# Mutating a nanobody against a NifU domain

The starting design is a nanobody of 117 residues that sits against a helix and nearby loops and strand of its target, a NIF system FeS cluster assembly NifU N-terminal domain-containing protein from Chloroflexota.

Target: MYSRDVAEHFVNPRNVGTIENADGFGKASGGIRCPEDMAYVWIRVDDDRIVEITHKTLGCPVAIAASSMTCVMAENKTLEEAEGITQVLVIEALGGVPEAKADSIVAVEALRQAIADYRERGGQRSGGEV

Starting design: QVQLQESGGGLVQPGGSLRLSCAASGSIISDFTVGWYRQAPGKQRELVAAILSEGRIFYADSVKGRFTISRDNAKNTVYLQMNSLKPEDTAVYYCTAYDRGTFKTYWGQGTQVTVSS

In silico complex, binder last:
């Protein structure tokens, strides 16, 4: 049984796609209960703010809906604000998820990896980091 | 190339019924999550019903018990049976399909439903 917001975000996921020459990229998989769930997140950053964010998510309806909501919540946020997005906040924004599906909220970690990737590049091209 | 074609809209009196159809071409509709949205003038688009590829169904509270979504795989078509229609159901109804394999969303052009005396 899905909440209205889970169903809406699974039927019509937001921000699906990639970003050519993204400023940051991250990926994360689900835990032991949801190992087949996988989220990929791309970000474009301008002036310390996420100006574009996309995802591709493989997995159950909850995984896809959570990635959709995570991207909506992160869009136009500063990197610090985006790092404040937690699995609990995404679950609340979706109106709840079944407890067995809490491990499906994989895009939050993927986003954090994308931000970390951007910061490791130091605002520089990735070729300068070996 | 996936295309969605809606049909079955029209003018109906309160308490009446309509059946909307969303026929797919270019791919197998049973592989998609299919949703029906509606949008009344001046209002935001809202999800009314959905059928997931694995068969689970969602209904908005405003239509539970009156609307039924179903899928006919042989005809590659999803239906929305709308019973006990009310003036508040007046809207353009859109069929959508999300393909998890290609990460693409498809929308139909919409069909008008008008519930009026």
């Amino acid at each position: 049984m899905y909440s209205r917001d889970v169903a809406e975000h699974f039927v019509n996921p937001r921000n699906v796609g990639t970003i050519e020459n993204a400023d940051g990229f991250g990926k994360a998989s689900g835990g032991i209960r949801c190992p087949e769930d996988m989220a990929y997140v791309w970000i474009r950053v301008d002036d310390d703010r996420i100006v574009e964010i996309t995802h591709k998510t493989l997995g159950c309806p909850v995984a896809i809906a959570a990635s959709s909501m995570t991207c909506v919540m992160a869009e136009n946020k500063t990197l610090e604000e985006a790092e404040g997005i937690t699995q609990v906040l995404v679950i609340e924004a979706l109106g709840g998820v079944p407890e067995a599906k809490a491990d499906s909220i994989v895009a939050v970690e993927a986003l954090r990896q994308a931000i970390a990737d951007y910061r490791e590049r130091g605002g520089q091209r990735s070729g300068g980091e070996v | 190339q996936v295309q969605l074609q809606e049909s079955g809209g029209g003018l109906v009196q309160p308490g009446g019924s309509l059946r909307l159809s969303c026929a797919a071409s270019g791919s197998i509709i049973s592989d998609f999550t299919v949703g029906w949205y509606r949008q009344a003038p001046g209002k935001q688009r809202e999800l009314v019903a959905a059928i997931l590829s694995e068969g689970r169904i969602f209904y908005a509270d405003s239509v539970k018990g009156r609307f039924t979504i179903s899928r006919d795989n042989a005809k590659n078509t999803v239906y929305l049976q709308m019973n006990s229609l009310k003036p508040e159901d007046t809207a353009v109804y859109y069929c959508t399909a999300y393909d998890r394999g290609t990460f693409k969303t498809y929308w139909g052009q919409g069909t008008q439903v008008t519930v009026s005396s």

Numbering is sequential along each chain, without an antibody scheme. In the binder's framework, Y37 hydrogen-bonds to target E8, E46 forms a salt bridge with target R4, and L47 rests on target A7 and V11. CDR1 and CDR2 cover target Y2, R4, A7, F10, V11 and P61, while CDR3 reaches target P13, V16, K56 through G59, and I64.

All structures and binding effects here are computed, and none of these binders has been made or tested. Each design modifies the best one so far, called the template.

## 1. F103V

What happens when valine replaces phenylalanine in CDR3?

Prediction: F103V gives a poorer predicted binder, and the template stays. The original ring lies across target V16, K56, T57 and L58. The variant cannot be placed reliably on the target, so its contacts offer no explanation.

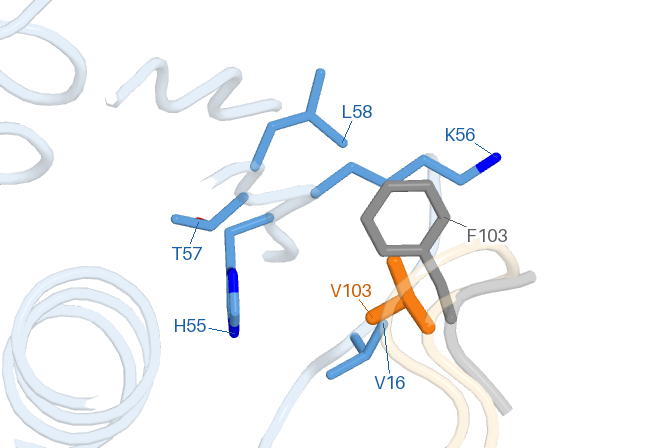
F103V, overlaid on the earlier pose near target V16 and H55 through L58, with the old side chain gray, the new one orange and target residues blue. Dashes in these pictures mark polar contacts in a single prediction; only those that persist from model to model count as bonds in the text.

## 2. S53T/R100T

How does the binder fare with new threonines in CDR2 and CDR3?

Prediction: S53T/R100T is far superior by the score and becomes the template. Binder R100 hydrogen-bonds to the backbone of target G59 and leans on I64, whereas threonine only grazes target L58 and I64. Binder position 53 makes no lasting contact before or after. Shedding a long, charged side chain may help, but neither mutation is tested alone.

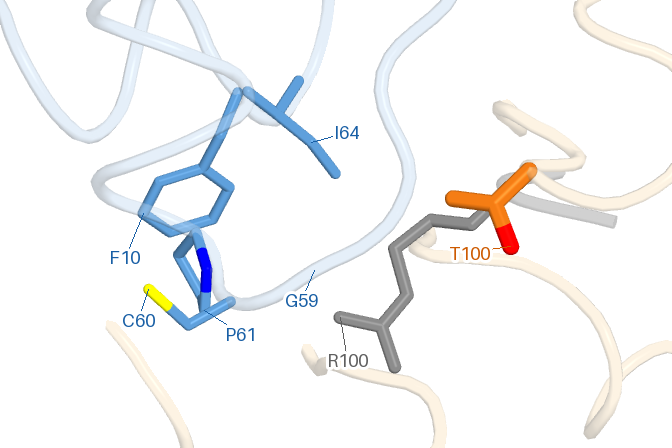
R100T beside target F10, G59, C60, P61 and I64.

## 3. F103L

What does leucine do at binder position 103?

Prediction: F103L is computed to be strongly unfavorable and is dropped. The template's phenylalanine covers target V16 and K56 through L58, while the leucine variant has no dependable pose to compare. Hydrophobic character alone seems insufficient here.

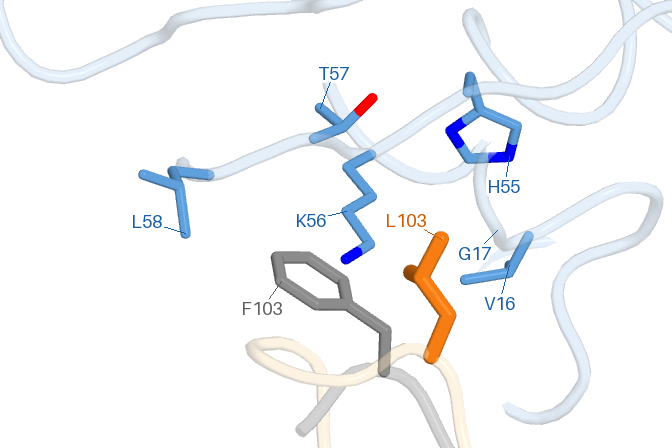
F103L, overlaid on the earlier pose near target V16, G17 and H55 through L58.

## 4. L52Y

How does an aromatic ring in place of this CDR2 leucine affect the design?

Prediction: With L52Y, predicted affinity is much lower, so leucine stays. It sits against target F10 and P61, while tyrosine meets Y2 and A7 instead, and binder T33 loses target V11. The larger ring probably fits this hydrophobic patch poorly.

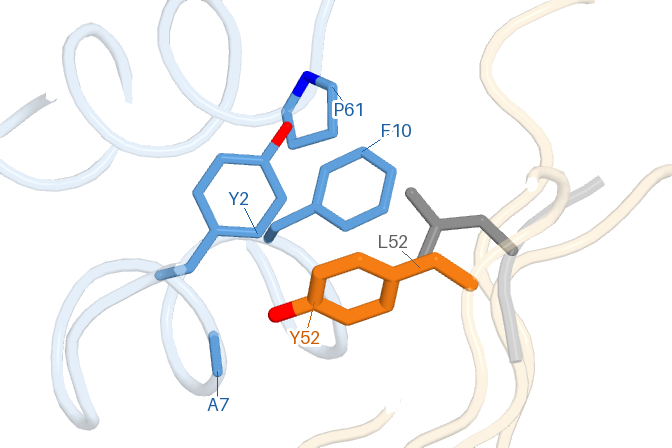
L52Y among target Y2, A7, F10 and P61.

## 5. R56D

What follows from reversing a charge in CDR2?

Prediction: R56D is predicted to be helpful and joins the template. Arginine rests on target Y2 and hydrogen-bonds to it, whereas aspartate merely brushes it. Binder T53 gains target F10, while binder Y37 and L52 lose target V11 and P61, respectively. These contacts do not explain the gain, though the change in charge might.

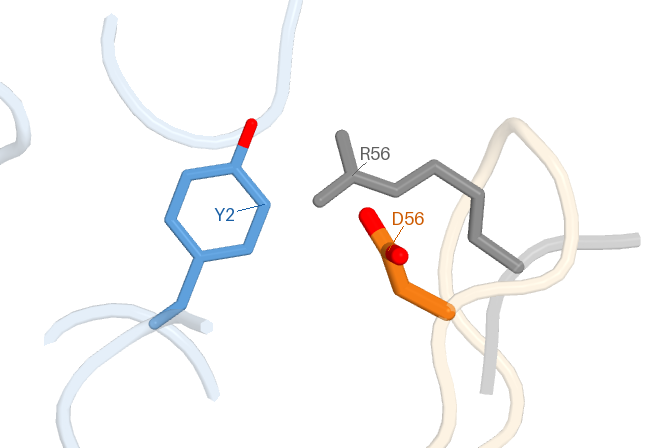
R56D next to target Y2.

## 6. F103L

How does leucine at binder position 103 behave with D56 in place?

Prediction: F103L is again far inferior by the score and is discarded. Leucine keeps target V16 and K56 but misses L58, suggesting that it cannot span the surface as the flat ring does. Elsewhere, the contact shifts at binder Y37, L52 and T53 from design 5 are reversed.

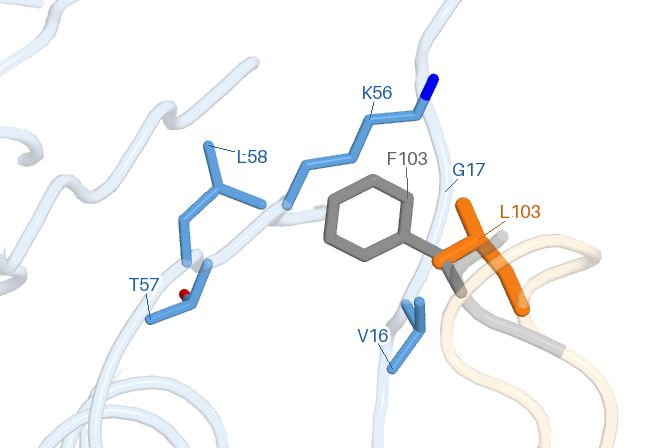
F103L beside target V16, G17, K56, T57 and L58.

## 7. T100Y

What is the effect of tyrosine at position 100 of CDR3?

Prediction: T100Y leaves predicted affinity about the same, and the template keeps threonine. Both side chains only skim target L58 and I64, so the added ring appears to find little to hold. Binder Y37 and L52 regain target V11 and P61, and binder T53 leaves target F10.

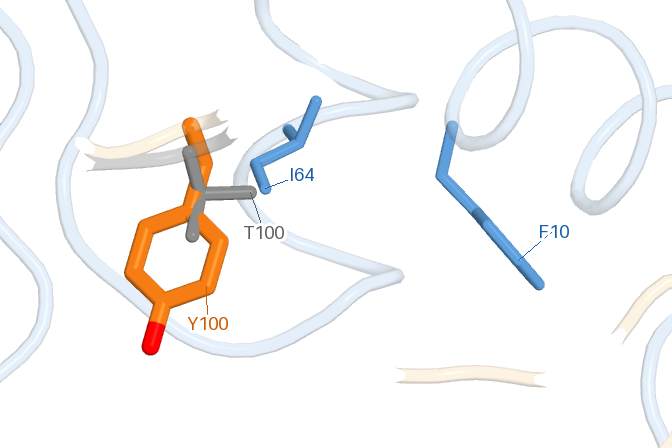
T100Y near target F10 and I64.

## 8. T33Q/Y98M

What comes of pairing glutamine in CDR1 with methionine in CDR3?

Prediction: T33Q/Y98M is predicted to be harmful and is not kept. Binder position 33 retains target F10 but loses V11, and position 98 moves from target P13 to F10 and V11. Binder F103 trades target K56 and L58 for I64, while binder T105 gains a hydrogen bond to the backbone of target V11. CDR3 may be drawn away from the target strand, though neither mutation can be singled out.

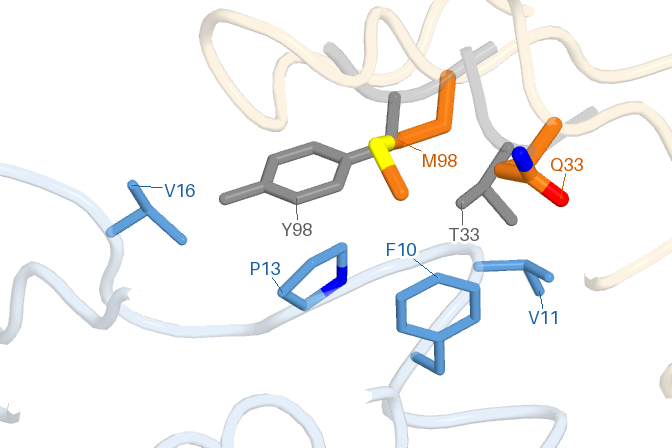
T33Q/Y98M with target F10, V11, P13 and V16.

## 9. F58Y

Does adding a hydroxyl to this CDR2 ring matter?

Prediction: F58Y is predicted to be harmless, with no clear gain, so the template is unchanged. Either ring lies against target R4 and A7. The shared aromatic surface presumably does the work, as the hydroxyl adds no hydrogen bond to the target.

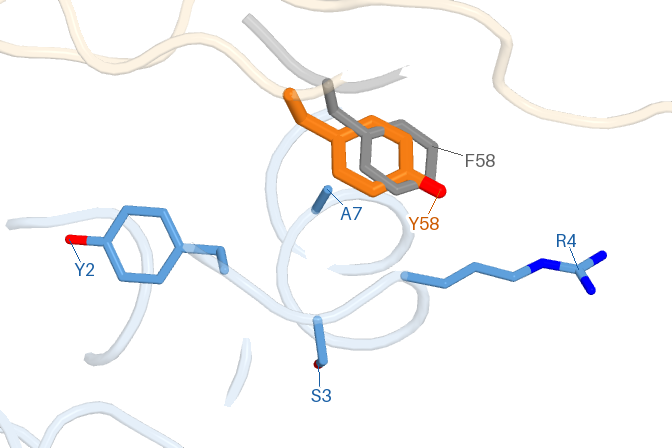
F58Y alongside target Y2, S3, R4 and A7.

## 10. L52I/F103D

How do isoleucine in CDR2 and aspartate in CDR3 act together?

Prediction: L52I/F103D is a much poorer predicted binder and is set aside. Binder position 52 keeps target F10 and adds Y2, A7 and P61. Binder D103 retains target V16 and forms a salt bridge with K56, but loses L58. New contacts need not improve a design, and the cost cannot be divided between these mutations.

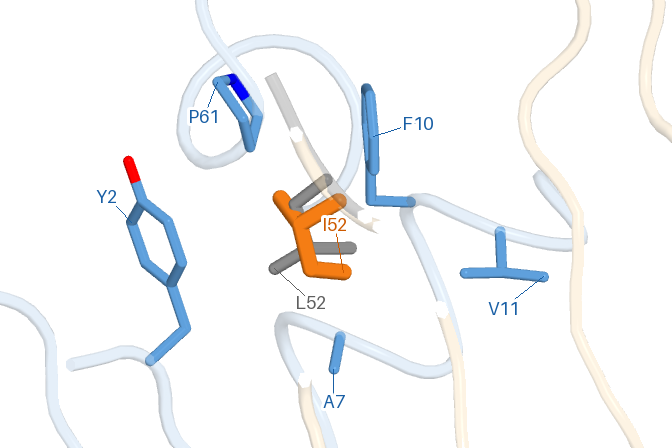
L52I among target Y2, A7, F10, V11 and P61.

## 11. Y98N/F103D

What if two CDR3 rings become small polar side chains?

Prediction: Y98N/F103D is about level with the template by the score and is not adopted. Binder N98 only grazes target V11 and P13, where tyrosine rests on P13, and binder D103 keeps just a light touch on target V16 and K56. Meanwhile, binder Y37 gains target V11, binder T100 gains target F10, and binder T105 hydrogen-bonds to the backbone of target V11. These additions may compensate, suggesting that the need for F103 depends on the rest of the loop.

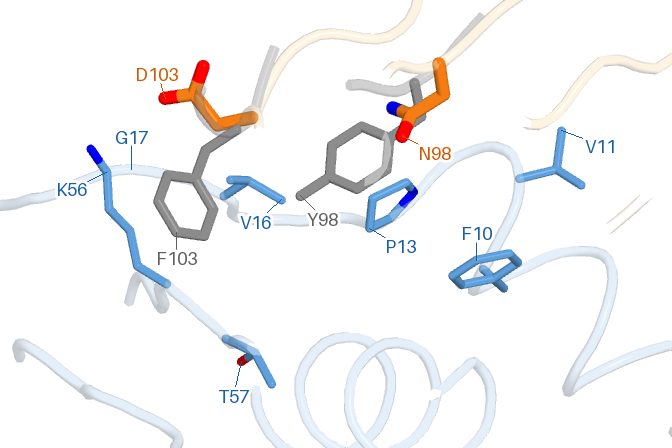
Y98N/F103D near target F10, V11, P13, V16 and K56.

## 12. G55V

What happens when a CDR2 glycine becomes valine?

Prediction: Predicted affinity is higher with G55V, which is carried forward. Neither residue holds a consistent contact with the target, and binder T53 loses target F10, so the contacts leave the gain unexplained. Valine restricts the backbone more than glycine and might steady the loop.

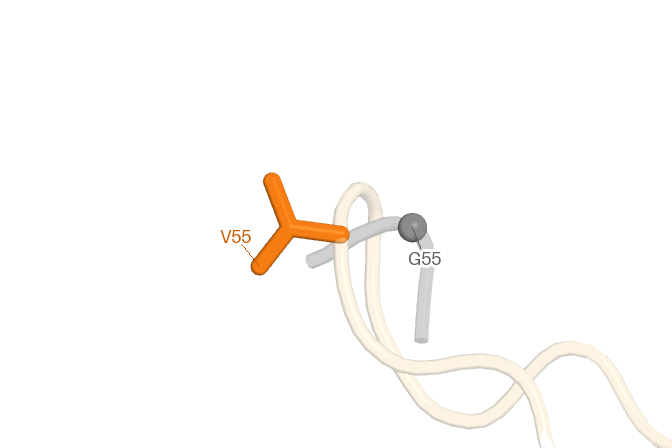
G55V, with no target residue near enough to be drawn.

## 13. T33P/T105G

How does the design respond to proline in CDR1 and glycine in CDR3?

Prediction: T33P/T105G is computed to be favorable, and both mutations enter the template. Proline keeps target F10 but gives up V11, which binder Y37 picks up. Glycine loses threonine's faint contact with target N12 and P13. Both mutations alter backbone freedom, so loop shape may be responsible, but their separate effects are unknown.

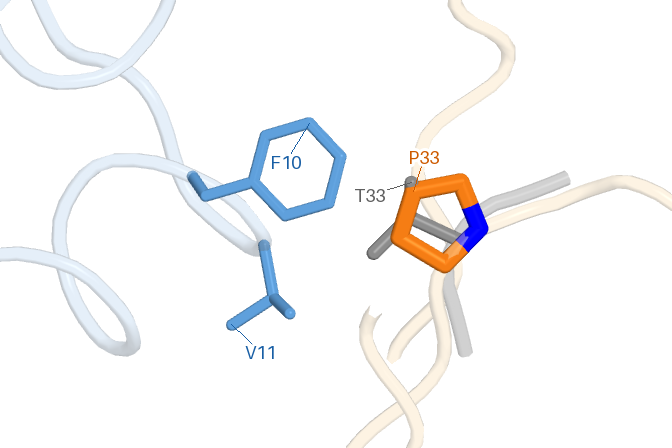
T33P beside target F10 and V11.

## 14. D31G/D56E

What results from removing an acidic side chain in CDR1 and lengthening one in CDR2?

Prediction: D31G/D56E makes little difference to predicted affinity, and the template stands. Binder position 31 has no stable target contact in either form. Binder D56 already rests on target Y2, and glutamate adds a hydrogen bond to it without evident benefit to the pair.

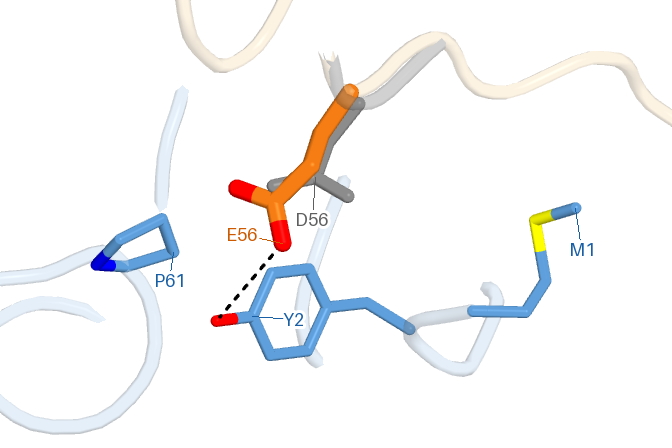
D56E near target M1, Y2 and P61.

## 15. F103V

What does valine at binder position 103 do in the present template?

Prediction: F103V is predicted to be very harmful, so phenylalanine remains. Valine still meets target V16 and K56 but loses T57 and L58. It is probably too short to cover the strand, and no new contacts appear elsewhere to compensate.

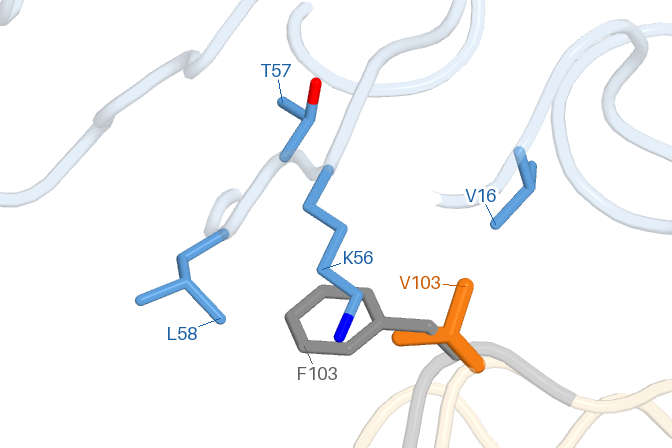
F103V beside target V16, K56, T57 and L58.

## The resulting design

The best design carries T33P/S53T/G55V/R56D/R100T/T105G. It is far superior to the start by the score, and its interface is modelled with confidence.

Final design: QVQLQESGGGLVQPGGSLRLSCAASGSIISDFPVGWYRQAPGKQRELVAAILTEVDIFYADSVKGRFTISRDNAKNTVYLQMNSLKPEDTAVYYCTAYDTGTFKGYWGQGTQVTVSS

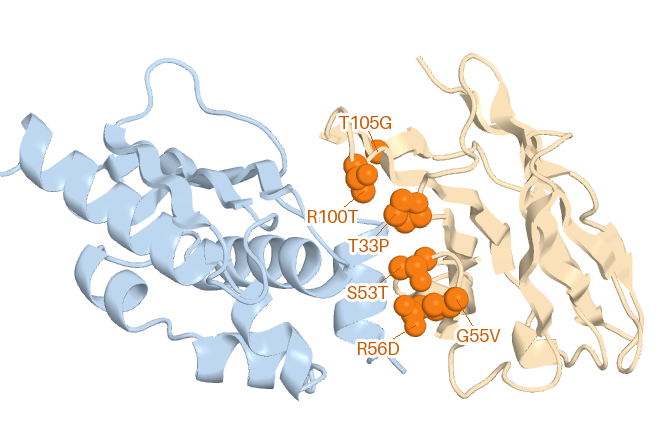
The final complex, with the target pale blue, the binder pale orange and side chains that differ from the start as orange spheres.

## What does this target want from a binder?

The predictions favor hydrophobic cover for the target's N-terminal helix. Binder P33, L47, L52 and F58 together cover target R4, A7, F10 and V11, and binder Y37 hydrogen-bonds to target E8, although the framework positions are never varied. Binder position 58 accepts phenylalanine or tyrosine, whereas position 52 strongly prefers leucine to tyrosine.

In CDR3, the predictions favor F103 spanning target V16 and K56 through L58, alongside binder Y98 on target P13. Valine and leucine are best avoided at position 103, and aspartate breaks even only in the design that also carries Y98N.

At the edges, the predictions favor an acidic residue over arginine at binder position 56 and valine over glycine at 55, and they accept threonine or tyrosine at 100. An extra hydrogen bond or salt bridge is not in itself a reason to expect higher affinity.